Engineer: Which surface of the target does this nanobody cover? The target is thioredoxin from an alphaproteobacterium, and I number both chains sequentially, as shown.
Target sequence: MSIWKKPKKNYTNIRVNMAVLNISDHDFEEKVLKDKNIVLCDFWAEWCGPCKQISPILEELSEELQENKIMIAKVNIDDNPETPSKFGIMSIPTLLLFKEGKLVSTQVGLQQKKDLKSWIETYI
Starting nanobody: QVQLQESGGGLVQAGGSLRLSCAASGNIGIIIYAGWYRQAPGKERELVAGIPLSGSTNYADSVKGRFTISRDNAKNTVYLQMNSLKPEDTAVYYCAVYVRYSGYPGREYAYWGQGTQVTVSS

Computed backbone of the complex, before any changes:
Amino acid sequence: MSIWKKPKKNYTNIRVNMAVLNISDHDFEEKVLKDKNIVLCDFWAEWCGPCKQISPILEELSEELQENKIMIAKVNIDDNPETPSKFGIMSIPTLLLFKEGKLVSTQVGLQQKKDLKSWIETYI
Amino acid sequence: QVQLQESGGGLVQAGGSLRLSCAASGNIGIIIYAGWYRQAPGKERELVAGIPLSGSTNYADSVKGRFTISRDNAKNTVYLQMNSLKPEDTAVYYCAVYVRYSGYPGREYAYWGQGTQVTVSS
């Protein structure tokens, strides 16, 4: 009895997820301010507990809203101290929502997925 | 609600040492993270060293092996020991802390000092 083997599927698939990017002080203008779509900037750090709770929520939202061309820009404040200073970030996590390169809304602190999704959808 | 006071800066010859201190006062809560940052003339601010409440300290590559960050929780004070100083270490050095308050568990609040000048002459 010959059973052909299915190719092992990689759990991640070969689909490129362009919706979540790590952004630096040096490429913020090009990747966020010159983007023609919606960009959600997440200011975070490795030592920030609430930031780690919101991160998987943002990844889920990036997949659910992929057809809306929404990018999640993750800005690590330890590696990139200029951008948070420029935008007056006073606590983390802080989420800045940009539309066509303009800051249109801010959410501060840990939020529930439902509330974040509704918030983002207001600007679609 | 937290005030930070840096001290220990000044003028030093290349190869010398300085120790910076950052004393926190006010409604301190729990200091989850403390860091030293610097900004040289004409340059952007950069993280020099960080010390979380739990986990490993981290350092900029340019200072590894020369600088040591530490904290004294009883005094609410953060230190930066700077050895083998180079002219390129010349900058204003800023202390920052991130604080968690029990009534506000969803975020870490940032507080910054006003900075202390370090000048390393050749």

Analyst: It covers the surface around W47, C48 and P50, part of thioredoxin's well-known redox-active W-C-G-P-C motif. Next to that lie the M90-S91-I92-P93 loop and the stretch from V108 to L110. The acids D25, D78, D79 and E82 line another side. In the starting model, the binder's Y33 and Y98 both pack against the target's W47, and CDR3 residues G106, E108 and A110 make backbone hydrogen bonds to the target's L110, I92 and M90. Everything here, structures and binding outcomes alike, is computed by a prediction model; none of it is measured.

Engineer: Start with Y109Q, late in CDR3. The tyrosine only grazes the target's M90 and S91. What is the expected affinity change for this variant?

Analyst: An increase, by prediction, so Y109Q becomes the best design so far. The glutamine side chain is modelled making a hydrogen bond to the backbone of the target's M90. The neighboring R107 loses its packing on S91, V108 and G109, so the gain isn't free. A plausible reason is that a polar side chain can use the exposed backbone there, which the tyrosine wasn't doing.

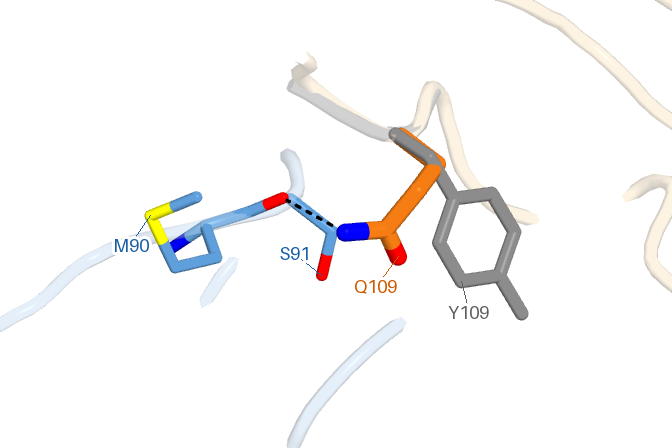
Close-up of Y109Q, with the old side chain gray, the new one orange and the target's M90 and S91 blue. Only one of the repeated predictions is pictured each time, with dashes for its possible hydrogen bonds; the discussion ignores those that don't recur across predictions.

Engineer: On top of that, N58K in CDR2. N58 has no steady contact with the target. Can I order it without worrying about losing binding?

Analyst: Yes, binding is predicted to improve, and N58K is carried forward. K58 forms a salt bridge with the target's D79 in the model. The likely reason is charge: a positive side chain now faces an acidic patch where a neutral one did nothing visible.

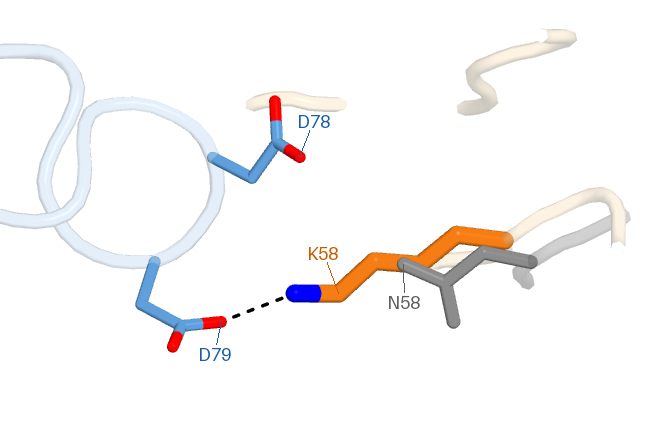
Close-up of N58K beside the target's D78 and D79.

Engineer: Now E108V, in the middle of CDR3. E108 packs on the target's W47, C48 and I92, and its backbone hydrogen-bonds to I92. What happens to binding when the binder carries this mutation?

Analyst: Binding probably stays about level, so the best design so far keeps E108. V108 on the binder retains the backbone bond to I92 but loses the side-chain packing. Elsewhere, the binder's I32 now packs on W47 and R45 on P81, while Y98 lets go of I92. Valine is nonpolar but short, so its lost contacts may roughly cancel the gains around it.

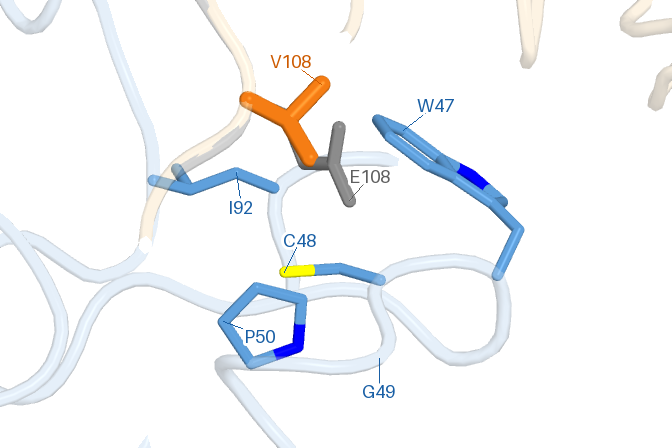
Close-up of E108V near the target's W47, C48, G49, P50 and I92.

Engineer: Next, R100Y, also in CDR3. The arginine just brushes the target's G49 and P50. Could you check whether the tyrosine makes a stronger partner than the best design so far?

Analyst: No, a much weaker one is predicted, and R100 stays. The model gives no reliable placement for this variant, so there are no new contacts to read. R100's own contacts are too slight to explain so large a drop; its role may lie in the loop itself, but that is a guess.

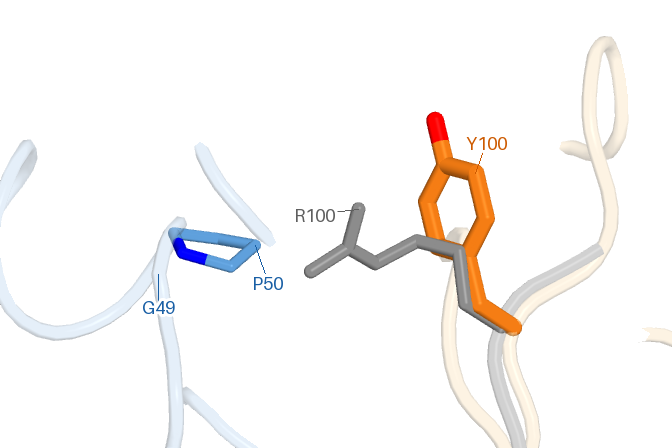
R100Y laid onto the earlier design's pose, with the target's G49 and P50.

Engineer: A110L, then, at the end of CDR3. A110 packs on the target's M90 and hydrogen-bonds to it through the backbone. Good idea or bad idea for binding?

Analyst: Bad idea; predicted binding drops sharply, and A110 stays. Again the model can't settle on a dependable pose. The likely problem is size: alanine already sits close against M90, and leucine needs more room.

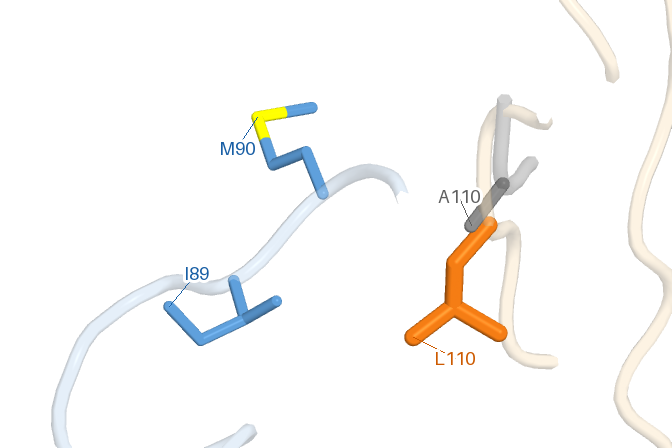
Close-up of A110L with the target's I89 and M90.

Engineer: What about G106D, near the start of that contact stretch? Glycine has no side chain to offer, only a backbone hydrogen bond to the target's L110. What is the expected affinity change?

Analyst: An increase, so G106D joins the best design so far. D106 keeps the backbone bond to L110 and adds packing on G109 and L110, while the binder's R107 regains its contact with S91. The inference is simple: a small side chain fills space that glycine left empty.

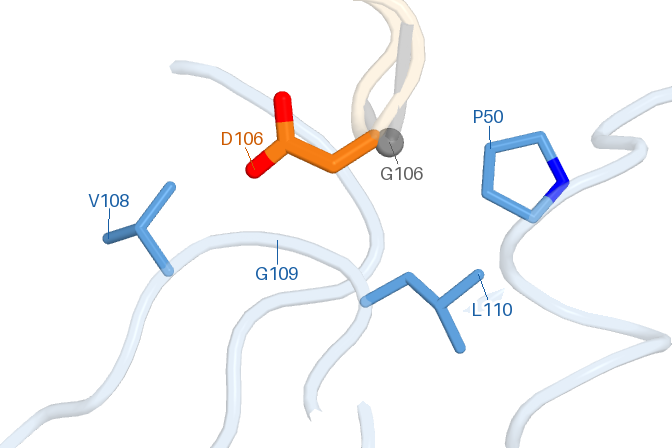
Close-up of G106D with the target's P50, V108, G109 and L110.

Engineer: Staying there, D106P. That replaces the aspartate that packs on G109 and L110 and bonds to L110 through its backbone. Can I order it safely?

Analyst: No, binding likely falls a long way, and D106 stays. No trustworthy pose comes back, so the contacts can't say why. Proline's rigid ring may not suit the loop at this point.

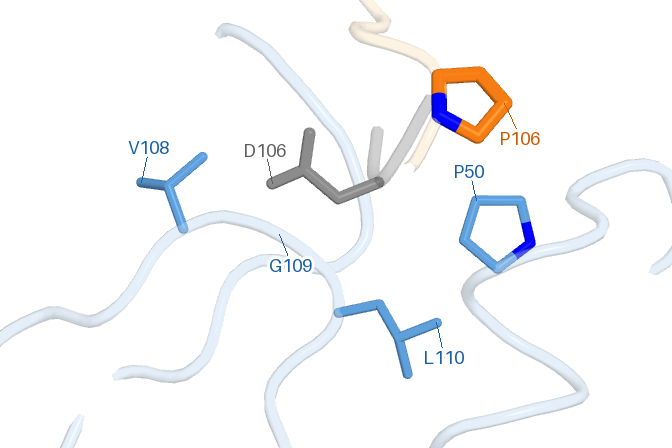
D106P laid onto the earlier design's pose, with the target's P50, V108, G109 and L110.

Engineer: Two mutations together now: E108L and Q109Y. E108 packs on W47 and C48 and bonds to I92 through its backbone, while Q109 currently packs on S91. What happens to binding?

Analyst: Binding probably improves, and both mutations are carried forward, which returns position 109 to its original tyrosine. L108 holds the packing on W47 and C48 and the backbone bond to I92, though the side-chain contact with I92 goes. Y109 merely skims M90 and S91. Leucine's nonpolar side chain probably suits W47 better than a charged one, but the pair was changed together, so the gain can't be assigned to either.

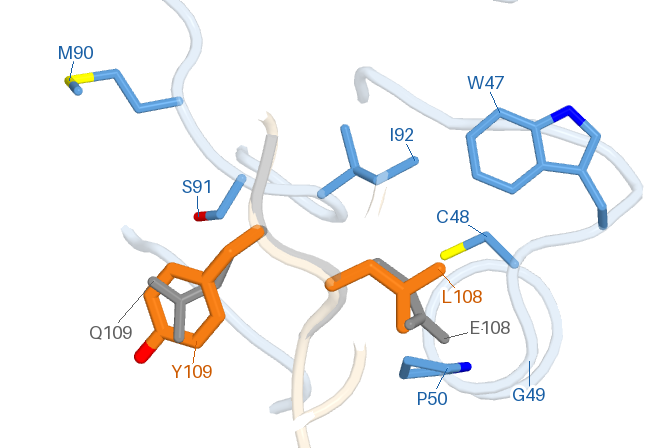
Close-up of E108L and Q109Y with the target's W47, C48, G49, P50, M90, S91 and I92.

Engineer: Another pair: Y33L in CDR1 and R107K in CDR3. Y33 packs on W47 and hydrogen-bonds to D78; R107 packs on S91 and V108. Does this variant give the target a stronger partner?

Analyst: No, a far weaker one by prediction, so Y33 and R107 remain. Neither new residue has a pose worth reading. Leucine can't replace tyrosine's hydrogen bond to D78, which may be part of the cost, but the pair doesn't show how much belongs to R107K.

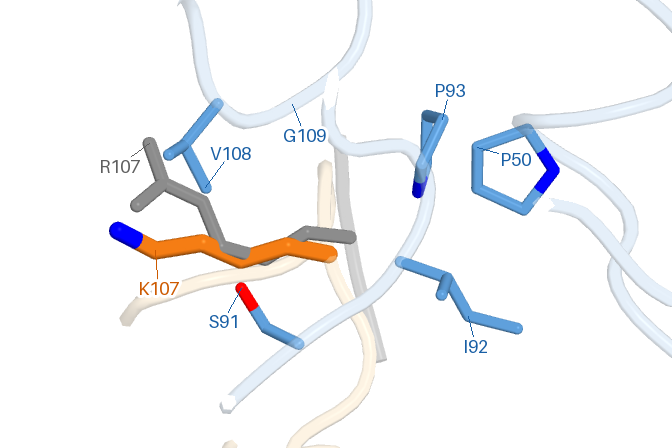
Close-up of R107K with the target's P50, S91, I92, P93, V108 and G109.

Engineer: Y98D, in CDR3. Y98 packs on the target's W47, I77 and I92. Good or bad for binding?

Analyst: Bad; a large loss is predicted, and Y98 stays. The variant has no firm pose, but the old contacts suggest a reason: an aromatic ring on a nonpolar cluster is being swapped for a small, charged side chain.

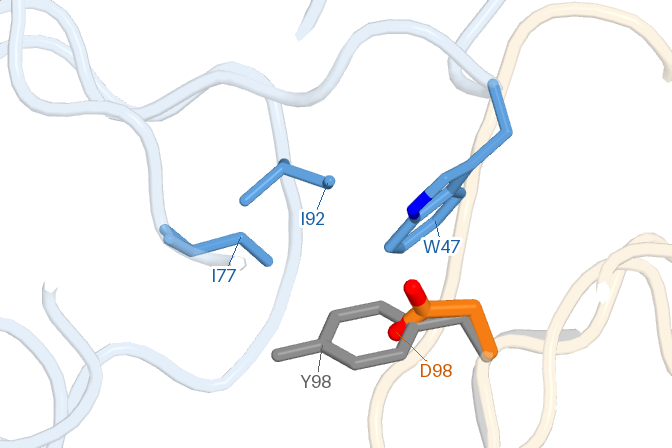
Y98D laid onto the earlier design's pose, with the target's W47, I77 and I92.

Engineer: Then P52L in CDR2 with L108Q in CDR3. P52 scarcely meets W47, while L108 packs on W47 and C48 and has the backbone bond to I92. What is the expected change?

Analyst: A steep decrease, so P52 and L108 are kept. The model places neither replacement with confidence. Glutamine's polarity may be a poor match for W47, yet P52L could be contributing too, and this variant doesn't separate them.

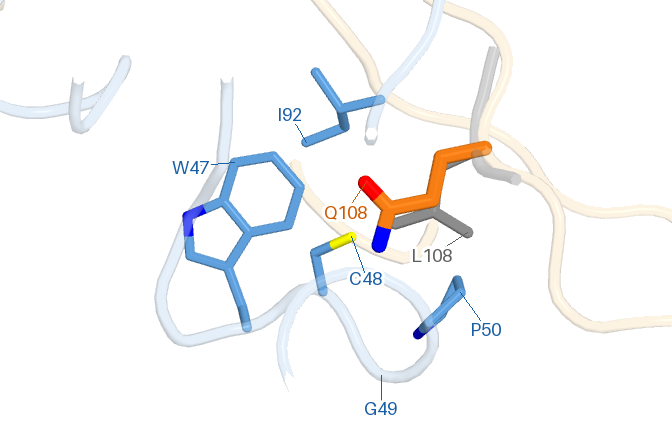
L108Q laid onto the earlier design's pose, with the target's W47, C48, G49, P50 and I92.

Engineer: Back to position 106 with D106L. The aspartate packs on G109 and L110 as well as making its backbone bond. Can I order leucine there without losing binding?

Analyst: No, binding likely drops, though less drastically than with D106P, and D106 stays. L106 keeps the backbone bond and the packing on L110 but not the contact with G109. R107 gains a hydrogen bond to S91 and packing on G109, so contacts alone don't account for the loss. Perhaps a bulkier nonpolar side chain is simply less at ease here than a small polar one.

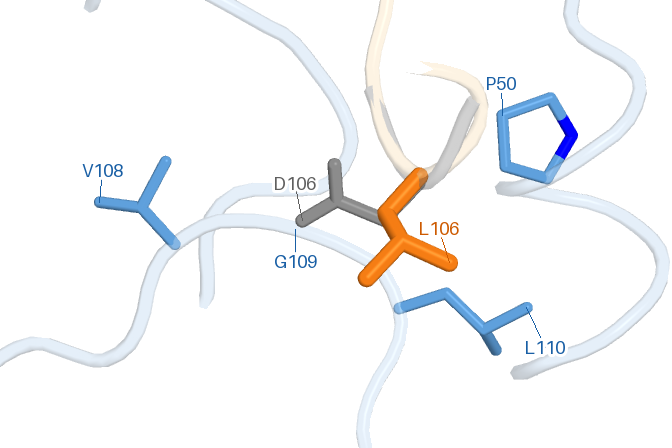
Close-up of D106L with the target's P50, V108, G109 and L110.

Engineer: D106P again, this time with Y109F. Y109 still only skims M90 and S91. What happens to binding when both are present?

Analyst: Binding probably deteriorates badly, and neither mutation is kept. This time there are contacts to see: P106 packs on P50 and L110 and retains the backbone bond, and F109 packs on S91. The binder's Y37 also bonds to D78, P52 packs on W47 and P105 on G109. With so much gained on paper, the contacts don't explain the drop. Strain from proline is possible, but the model doesn't show it.

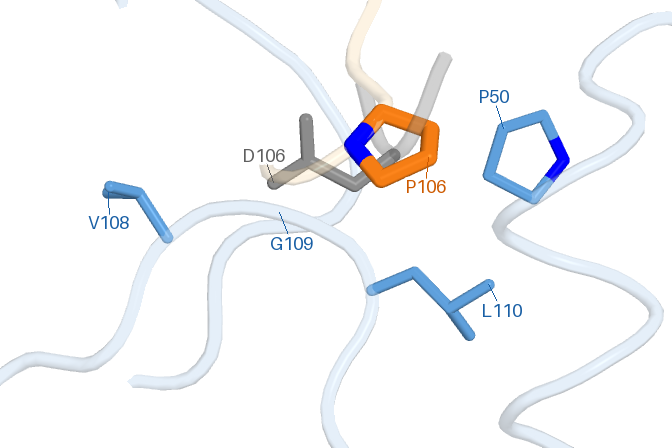
Close-up of D106P with the target's P50, V108, G109 and L110.

Engineer: D106M, so a long, flexible side chain in place of the aspartate on G109 and L110. Is it a stronger partner than the best design so far?

Analyst: No, a weaker one is predicted, and D106 stays. M106 keeps the backbone bond and packs on L110, but loses G109. R107 picks up G109, while A110 loses its packing on M90. As with leucine, a larger nonpolar side chain seems to suit this spot less well than aspartate.

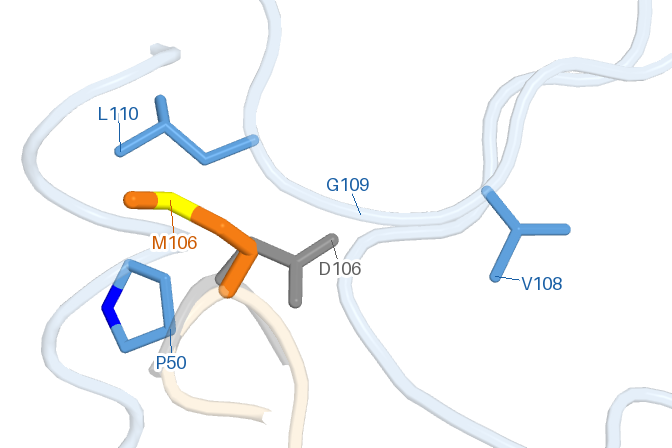
Close-up of D106M with the target's P50, V108, G109 and L110.

Engineer: And A110W, putting a large aromatic where alanine packs on M90 and bonds to its backbone. Good idea or bad idea?

Analyst: Bad idea; predicted binding falls heavily, and A110 stays. W110 does pack on I77, P84 and M90 and keeps the backbone bond. Y37 and Y98 gain hydrogen bonds to D78, and Y109 packs on S91. But Y33 loses its bond to D78, L47 its packing on D78, and Y98 its packing on W47. The bulk probably pushes established contacts out of place.

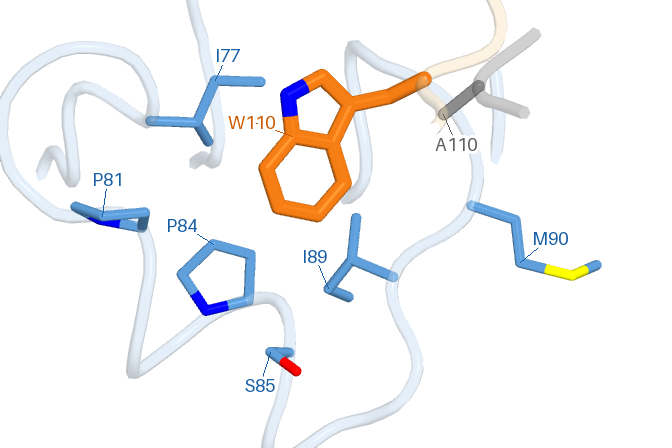
Close-up of A110W with the target's I77, P81, P84, S85, I89 and M90.

Engineer: So where does that leave the design?

Analyst: The overall best is the variant with E108L and Q109Y, which differs from the start by N58K, G106D and E108L. Its predicted binding is far better than the starting design's, and its modelled interface is confident.
Final design: QVQLQESGGGLVQAGGSLRLSCAASGNIGIIIYAGWYRQAPGKERELVAGIPLSGSTKYADSVKGRFTISRDNAKNTVYLQMNSLKPEDTAVYYCAVYVRYSGYPDRLYAYWGQGTQVTVSS

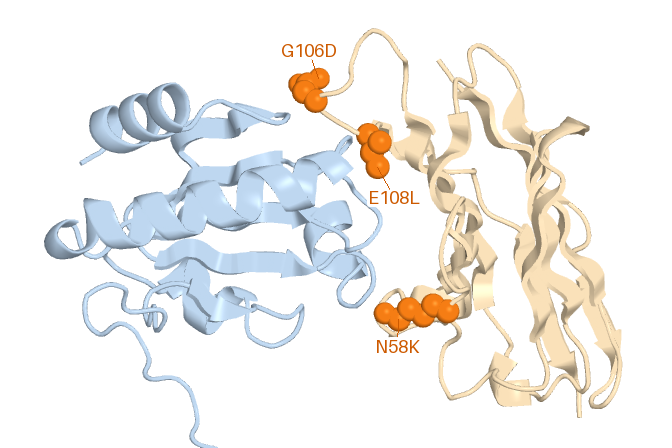
The whole final complex, target pale blue and binder pale orange, with the side chains that differ from the start as orange spheres.

Engineer: What does this target want from a binder?

Analyst: The predictions favor an aromatic at 98, over W47, I77 and I92, and an acid there looks costly. Tyrosine at 33 reaches both W47 and D78, but it was only tested together with R107, so keeping both is the cautious reading. At 58, a positive charge suits the acidic patch at D78 and D79.

Position 106 favors a small polar side chain beside G109 and L110: aspartate is predicted to beat glycine, leucine and methionine, and proline is best avoided. Position 110 should stay small against M90, since both leucine and tryptophan cost a great deal. At 108, leucine over W47 and C48 looks favorable, while valine only matches glutamate; the leucine and glutamine results both come from paired mutations, so that lesson is softer. Position 109 is unsettled, because glutamine helps in one background and tyrosine sits in the final design. R100 is worth keeping, even though its contacts don't show why.

The broader lesson is that added contacts don't guarantee better predicted binding. A new side chain has to fit its spot without disturbing the backbone bonds and the tyrosines around W47.